A nanobody against a DUF3791 domain-containing protein from Bacteroidales

The target, a DUF3791 domain-containing protein, has this sequence: MKITKRQLDFIINSDVEELVSMLQKKCQMPLAAAFDHVYNSKTYQSLLNVRTGLYLQSPEYIYPYLKEELKQLDAIGL

The starting nanobody is: QVQLVEYGGGSVQAGGYLRLSCVASGSISSLLFLGWYRQAPGKERELVASILLGRLIEYADSVKGRFTISRDNAKNTVYLQMNSLKPEDTAVYYCAALERGPNGKDYWGQGTQVTVSS

This is the structural model for those sequences.
Amino acid sequence: MKITKRQLDFIINSDVEELVSMLQKKCQMPLAAAFDHVYNSKTYQSLLNVRTGLYLQSPEYIYPYLKEELKQLDAIGL
Amino acid sequence: QVQLVEYGGGSVQAGGYLRLSCVASGSISSLLFLGWYRQAPGKERELVASILLGRLIEYADSVKGRFTISRDNAKNTVYLQMNSLKPEDTAVYYCAALERGPNGKDYWGQGTQVTVSS
């Protein structure tokens, strides 16, 4: 089963919204910071790349990758 | 694993209506994609109607305004209301789903025949 570009964009936008919500709730991250973290993440770049298949995973599956990136940024003082 | 079973197919005269049901063996609320496909004799299978993430509904141009896809999460059932049926709607109709997961597994029902006589 192949999905269209419109469907892919819809899935990715839905995932971003959920990931932002999870960052706000679980990390107490302000809205603007949560969006900034998601859009600048390696995880988001993987989500855009259909070859990774990451768009097929739930936000709950994806979120730990964002959390790990946040931990790595904290560890290096960024 | 999701199992899908279609019901409600049959024969009707042109201008008539039918309602197809697709009953799933598990929860449909978490599925990435739910849809109806059809295959007429000698033709390729085509998408008729779909629901993506429970939010984005799309229809084939040939059925817009005549067909309506809907779902009942409590009954794990997807419906296709088919109004103003035409002979060219004659096909085997399949329910399909895409589960979220590492390989994007898709599931198909066995199909139900819809025949529209002029």

The target's site includes a helix running from Arg6 to Glu18, with hydrophobic Phe10 and Ile11 among its polar residues. Beside it lie the N-terminal loop, Met1 to Ile3, and a stretch from Tyr55 to Glu60. Both chains are numbered sequentially, without an antibody numbering scheme. All structures here are models, and the binding effects are predicted from them rather than measured.

The first step changes the binder's Phe33 to Trp, Leu56 to Phe and Arg100 to Glu. Checked in silico, this looks like a large downgrade. Originally Phe33 rests on the target's Met1 and Leu56 on its Phe10, while Arg100 in CDR3 pairs with the target's Asp15 and hydrogen-bonds to its backbone at Tyr55 and Gln57. The variant has no reliable pose. Glutamate would repel Asp15, though the bulkier rings may share the blame.

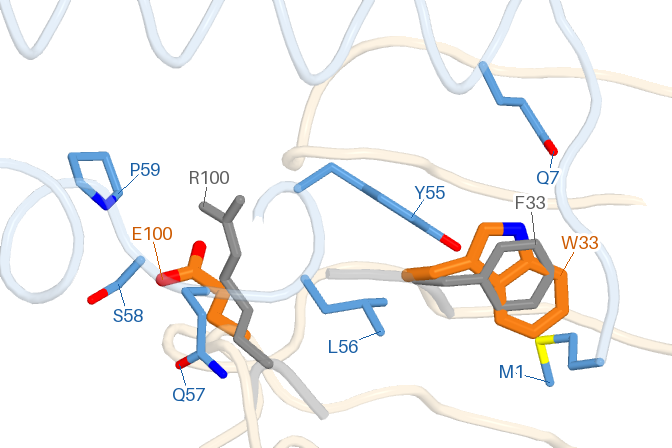
Arg100 to Glu and Phe33 to Trp near the target's Met1 and Tyr55 to Pro59, with old side chains gray, new ones orange and target residues blue. Each close-up shows one of several predicted models, with close polar atoms joined by dashes; the text goes by what most predictions agree on, which may be fewer bonds.

Changing Leu32 to Glu, Arg55 to Tyr, Arg100 to Gly and Gly101 to Arg is predicted to weaken binding greatly. No dependable pose emerges. The mutations put a charge against the target's Ile11, remove the arginines that bond to its Ser14 and Asp15, and add bulk where binder Gly101 meets the target's Leu56 backbone to backbone. Any of these could be costly.

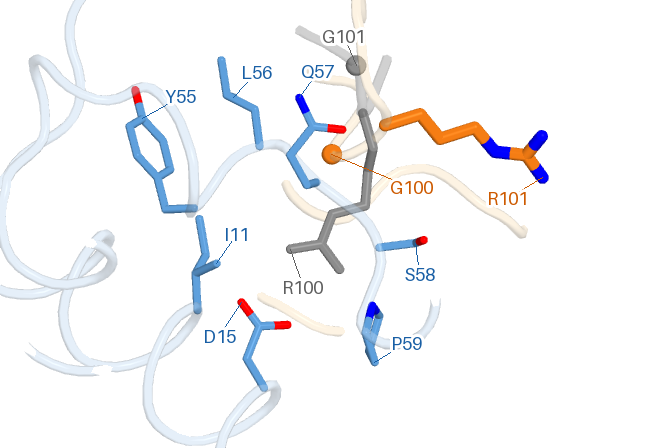
Arg100 to Gly and Gly101 to Arg near the target's Asp15 and Tyr55 to Pro59.

With Ala97 to Gln and Pro102 to Asn, both in CDR3, predicted affinity rises above the starting baseline. The old residues only graze the target's Met1 and Gln57, and the new ones make no lasting contact, but binder Leu98 now settles against Met1. The benefit may come indirectly, through loop shape. Both mutations are kept.

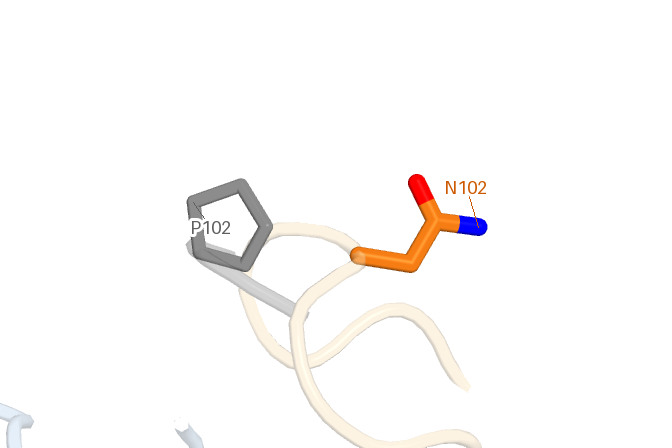
Pro102 to Asn, with no target residue near enough to be drawn.

Given Leu31 to Ile, Leu52 to Val and Asp106 to Lys, the modelled binder may well hold the target more avidly. Position 31 stays off the interface. Val52 in CDR2 keeps the target's Gln7 and Ile11 but lets go of Phe10, and Lys106 lies against Met1 without aspartate's backbone hydrogen bond. Leu98 leaves Met1, while binder Leu32, Phe33 and Tyr37 gain the target's Leu56, Ile3 and Met1, respectively. Perhaps the shorter valine lets the surfaces settle together, though its effect is not isolated. All three mutations enter the baseline.

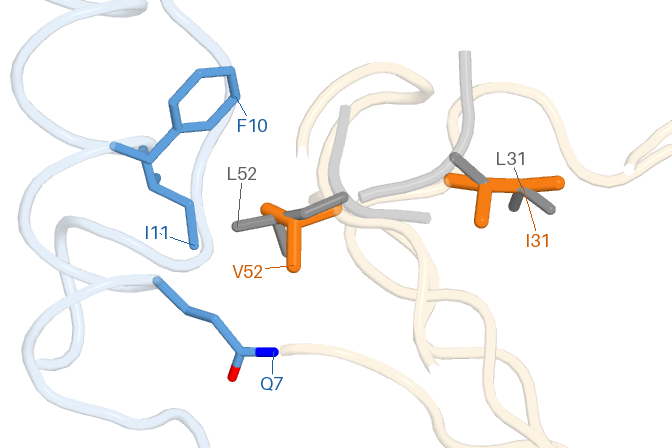
Leu52 to Val and Leu31 to Ile, with the target's Gln7, Phe10 and Ile11.

The next step combines Arg55 to Glu, Leu56 to Pro, Leu98 to Tyr and Asn103 to Thr, and computation suggests a severe downgrade. No convincing pose remains. In the baseline, binder Arg55 and Leu56 cover the target's Phe10, and Leu56 also reaches its Arg6 and Gln7. Proline could shrink that cover and distort CDR2, while tyrosine may crowd the space near the target's Met1 and Ile3.

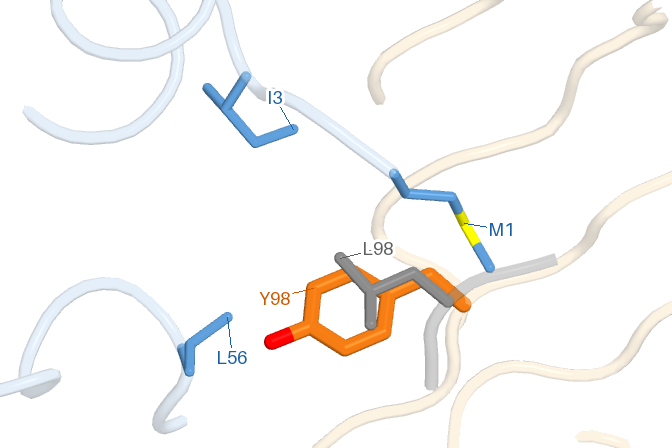
Leu98 to Tyr beside the target's Met1, Ile3 and Leu56.

Ser30 to Arg with Leu34 to Met is predicted to leave binding about unchanged. Where serine made no lasting contact, Arg30 in CDR1 forms salt bridges with the target's Glu18 and Glu60, and position 34 remains uninvolved. Exposed ion pairs often barely repay the cost of shedding water, which may apply here. The baseline stands.

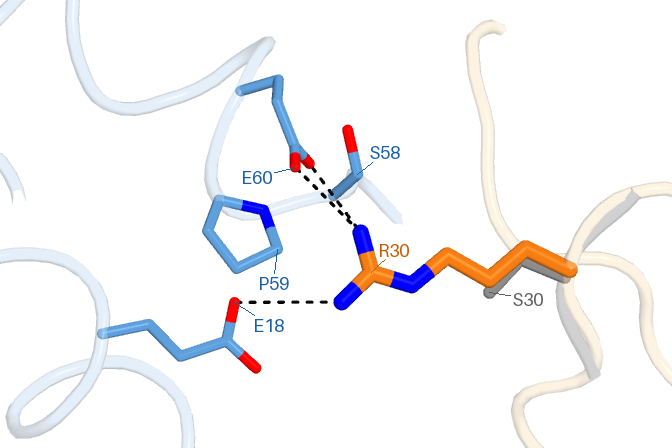
Ser30 to Arg near the target's Glu18 and Glu60.

When Ser30 to Arg is joined by Ile28 to Thr, Glu58 to Asp and Glu99 to Arg, expected affinity climbs above the baseline. Arg30 again pairs with the target's Glu18 and Glu60. The shorter Asp58 keeps the salt bridge to the target's Arg6 but drops a hydrogen bond to Gln7, and binder Leu98 now leans on the target's Leu56. Thr28 and Arg99 make no steady contact, though added positive charge may suit the nearby acidic patch. All four are carried forward, with the credit unassigned.

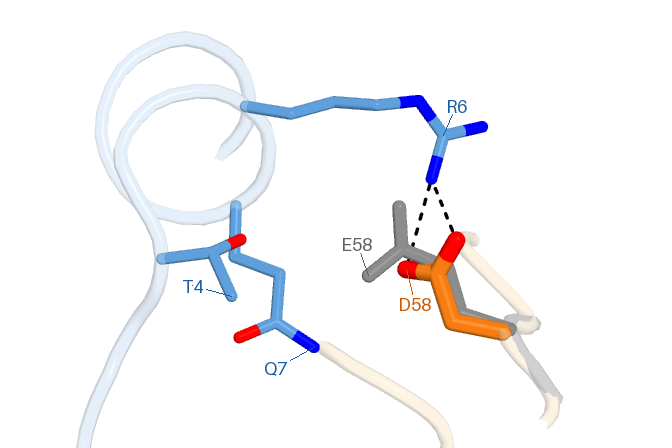
Glu58 to Asp beside the target's Thr4, Arg6 and Gln7.

With Ser50 to Lys and Val52 to Ala, the binder is expected to bind far less avidly. It has no trustworthy pose. Ser50 had hydrogen-bonded to the target's Gln7, and Val52 had nestled against Gln7 and Ile11. Lysine is plausibly too long for the first role and alanine too small for the second.

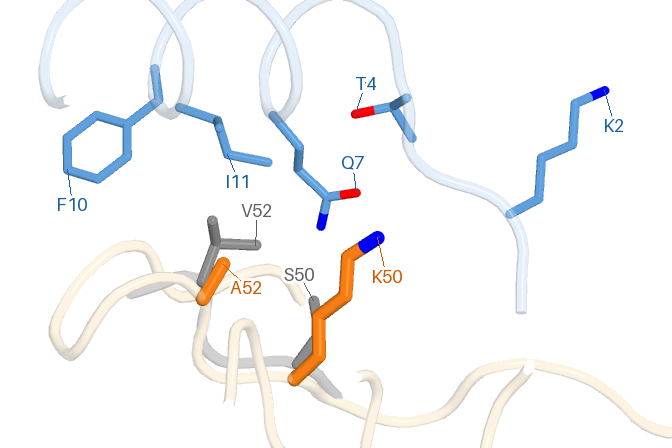
Val52 to Ala and Ser50 to Lys near the target's Gln7, Phe10 and Ile11.

Arg30 to His, Leu56 to Phe and Ile57 to Asp together look, in silico, like a large downgrade. His30 loses the salt bridges to the target's Glu18 and Glu60. Phe56 touches the same target residues as leucine, Asp57 only brushes the helix, and binder Asp58 gains a hydrogen bond to the target's Thr4. The lost ion pairs are suspects, but their earlier neutral showing leaves the size of the drop unexplained.

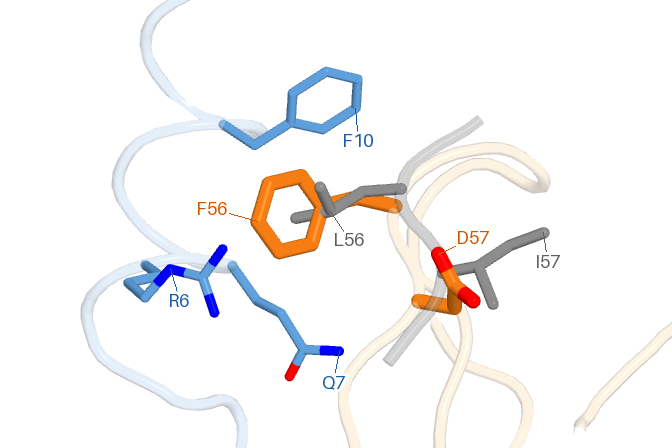
Leu56 to Phe and Ile57 to Asp by the target's Arg6, Gln7 and Phe10.

Changing Arg55 to Ile, Ile57 to Val and Gly104 to Pro is predicted to weaken binding. Ile55 still meets the target's Phe10, Val57 stays marginal, and Pro104 makes firmer contact with the target's Leu56 than glycine did. The contacts do not explain the loss, although proline might strain CDR3.

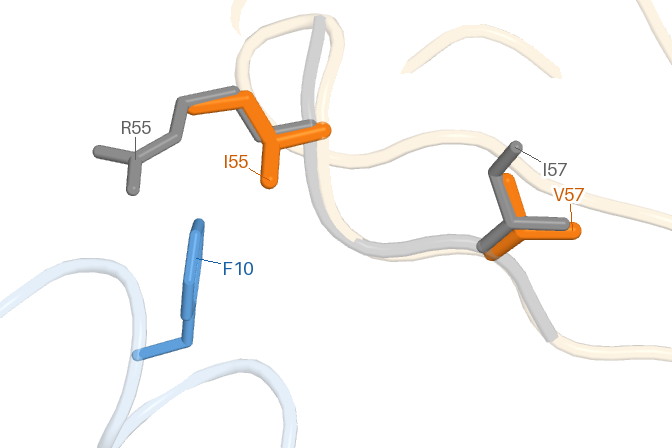
Arg55 to Ile and Ile57 to Val with the target's Phe10.

For Leu32 to Phe with Leu53 to Phe, computed affinity sinks far below the baseline. Phe32 keeps the target's Ile11 but trades its Tyr55 for its Leu56, and Phe53 adds Ser14 to Phe10 and Ile11. Other contacts form, yet binder Arg30 loses the target's Glu18. The rings seem to shift the fit, and more contact need not mean better complementarity.

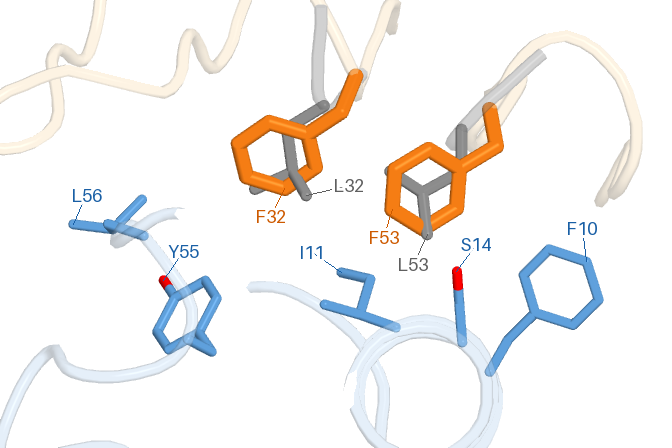
Leu53 to Phe and Leu32 to Phe near the target's Phe10, Ile11, Ser14, Tyr55 and Leu56.

With Leu32 to Phe and Val52 to Gln, the modelled binder may well bind much less avidly. No reliable pose is found. Both original side chains touch the target's Ile11, so a larger ring and a polar amide probably spoil the same hydrophobic patch.

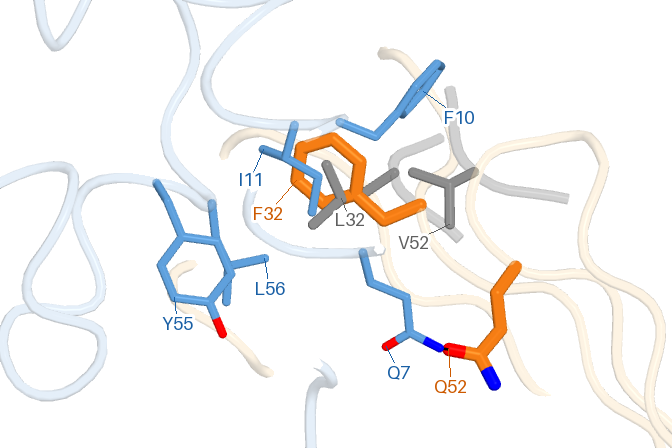
Leu32 to Phe and Val52 to Gln around the target's Gln7, Ile11 and Tyr55.

Checked computationally, Phe33 to Ile, Val52 to Pro and Gly104 to Asp amount to a steep downgrade. The pose becomes uncertain. Isoleucine removes the ring that spans the target's Met1 and Ile3, proline constrains the backbone facing its Gln7 and Ile11, and aspartate brings charge near its Leu56. Their effects cannot be separated.

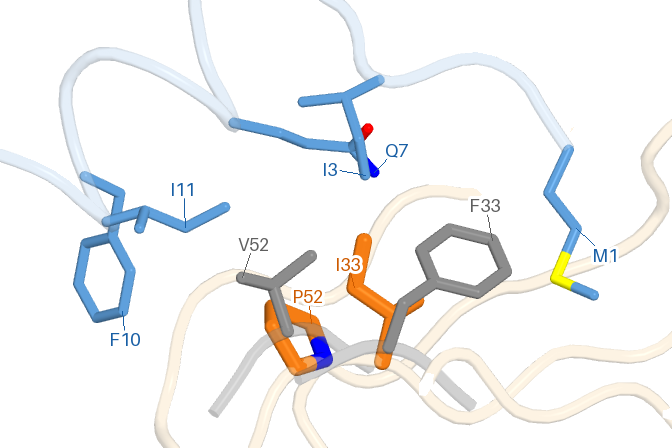
Phe33 to Ile and Val52 to Pro near the target's Met1, Ile3, Gln7 and Ile11.

Leu32 to Val, Leu53 to Glu and Leu56 to Ser are predicted to weaken binding sharply. The variant has no settled pose. These leucines together enclose the target's Phe10 and Ile11, and smaller or polar replacements would likely leave that patch poorly buried.

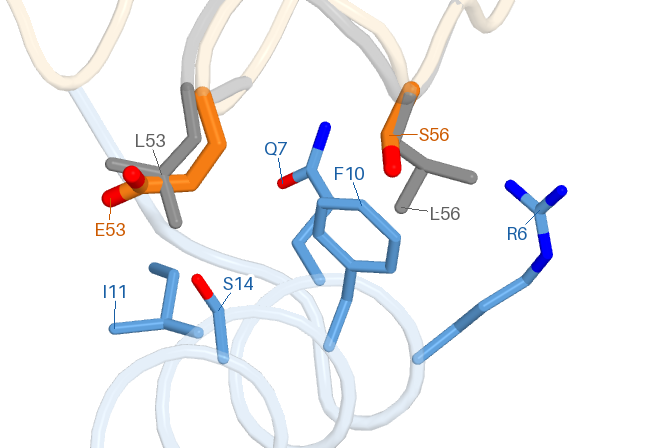
Leu56 to Ser and Leu53 to Glu along the target's helix from Arg6 to Ser14.

With Val52 to His, Asn102 to His and Asn103 to Leu, expected affinity falls well below the baseline. Again no dependable pose appears. The asparagines only skim the target's Leu56 and Gln57, so a polar ring in valine's place against the target's Ile11 is the likelier cause.

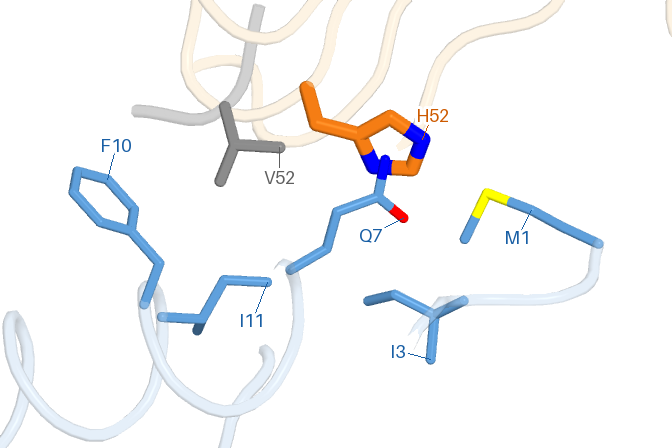
Val52 to His near the target's Gln7, Phe10 and Ile11.

Given Arg30 to Gly, Leu34 to Met, Gln97 to Ala and Asn103 to Gly, the binder is expected to bind much less avidly. None of the new residues holds the target. The bridges to its Glu18 and Glu60 vanish, and binder Arg100 loses the target's Ser58 and Gln57 backbone, suggesting that this whole edge loosens.

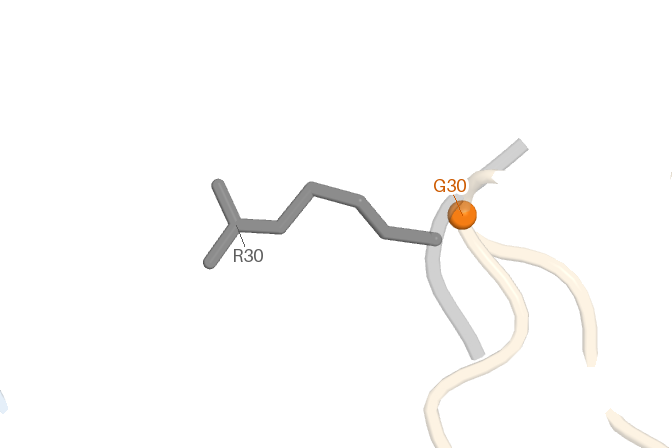
Arg30 to Gly, with no target residue in drawing range.

The best design is the baseline set in the seventh step, which has a confidently modelled interface and is predicted to bind far better than the start. Its sequence is: QVQLVEYGGGSVQAGGYLRLSCVASGSTSRILFLGWYRQAPGKERELVASIVLGRLIDYADSVKGRFTISRDNAKNTVYLQMNSLKPEDTAVYYCAQLRRGNNGKKYWGQGTQVTVSS

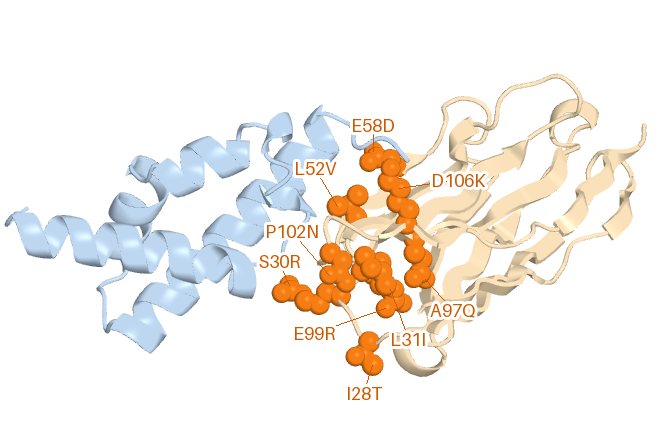
The final complex, with the target pale blue, the binder pale orange and side chains that differ from the start as orange spheres.

The predictions favor aliphatic cover for the target's Phe10 and Ile11, supplied by binder Leu32, Val52, Leu53 and Leu56. They favor aromatic Phe33, Tyr37 and Trp108 around the target's Met1, a small Ser50 bonding to its Gln7, and an acid at binder position 58 facing its Arg6. Along the target's acidic edge they favor Arg100 at Asp15 and, less certainly, Arg30 at Glu18 and Glu60, with binder Gly101 meeting the backbone of the target's Leu56. They disfavor aromatic or polar replacements for the central aliphatic residues, proline in CDR2 and loss of Arg100. Because the mutations came in groups, these preferences are firmer for each patch than for any single position.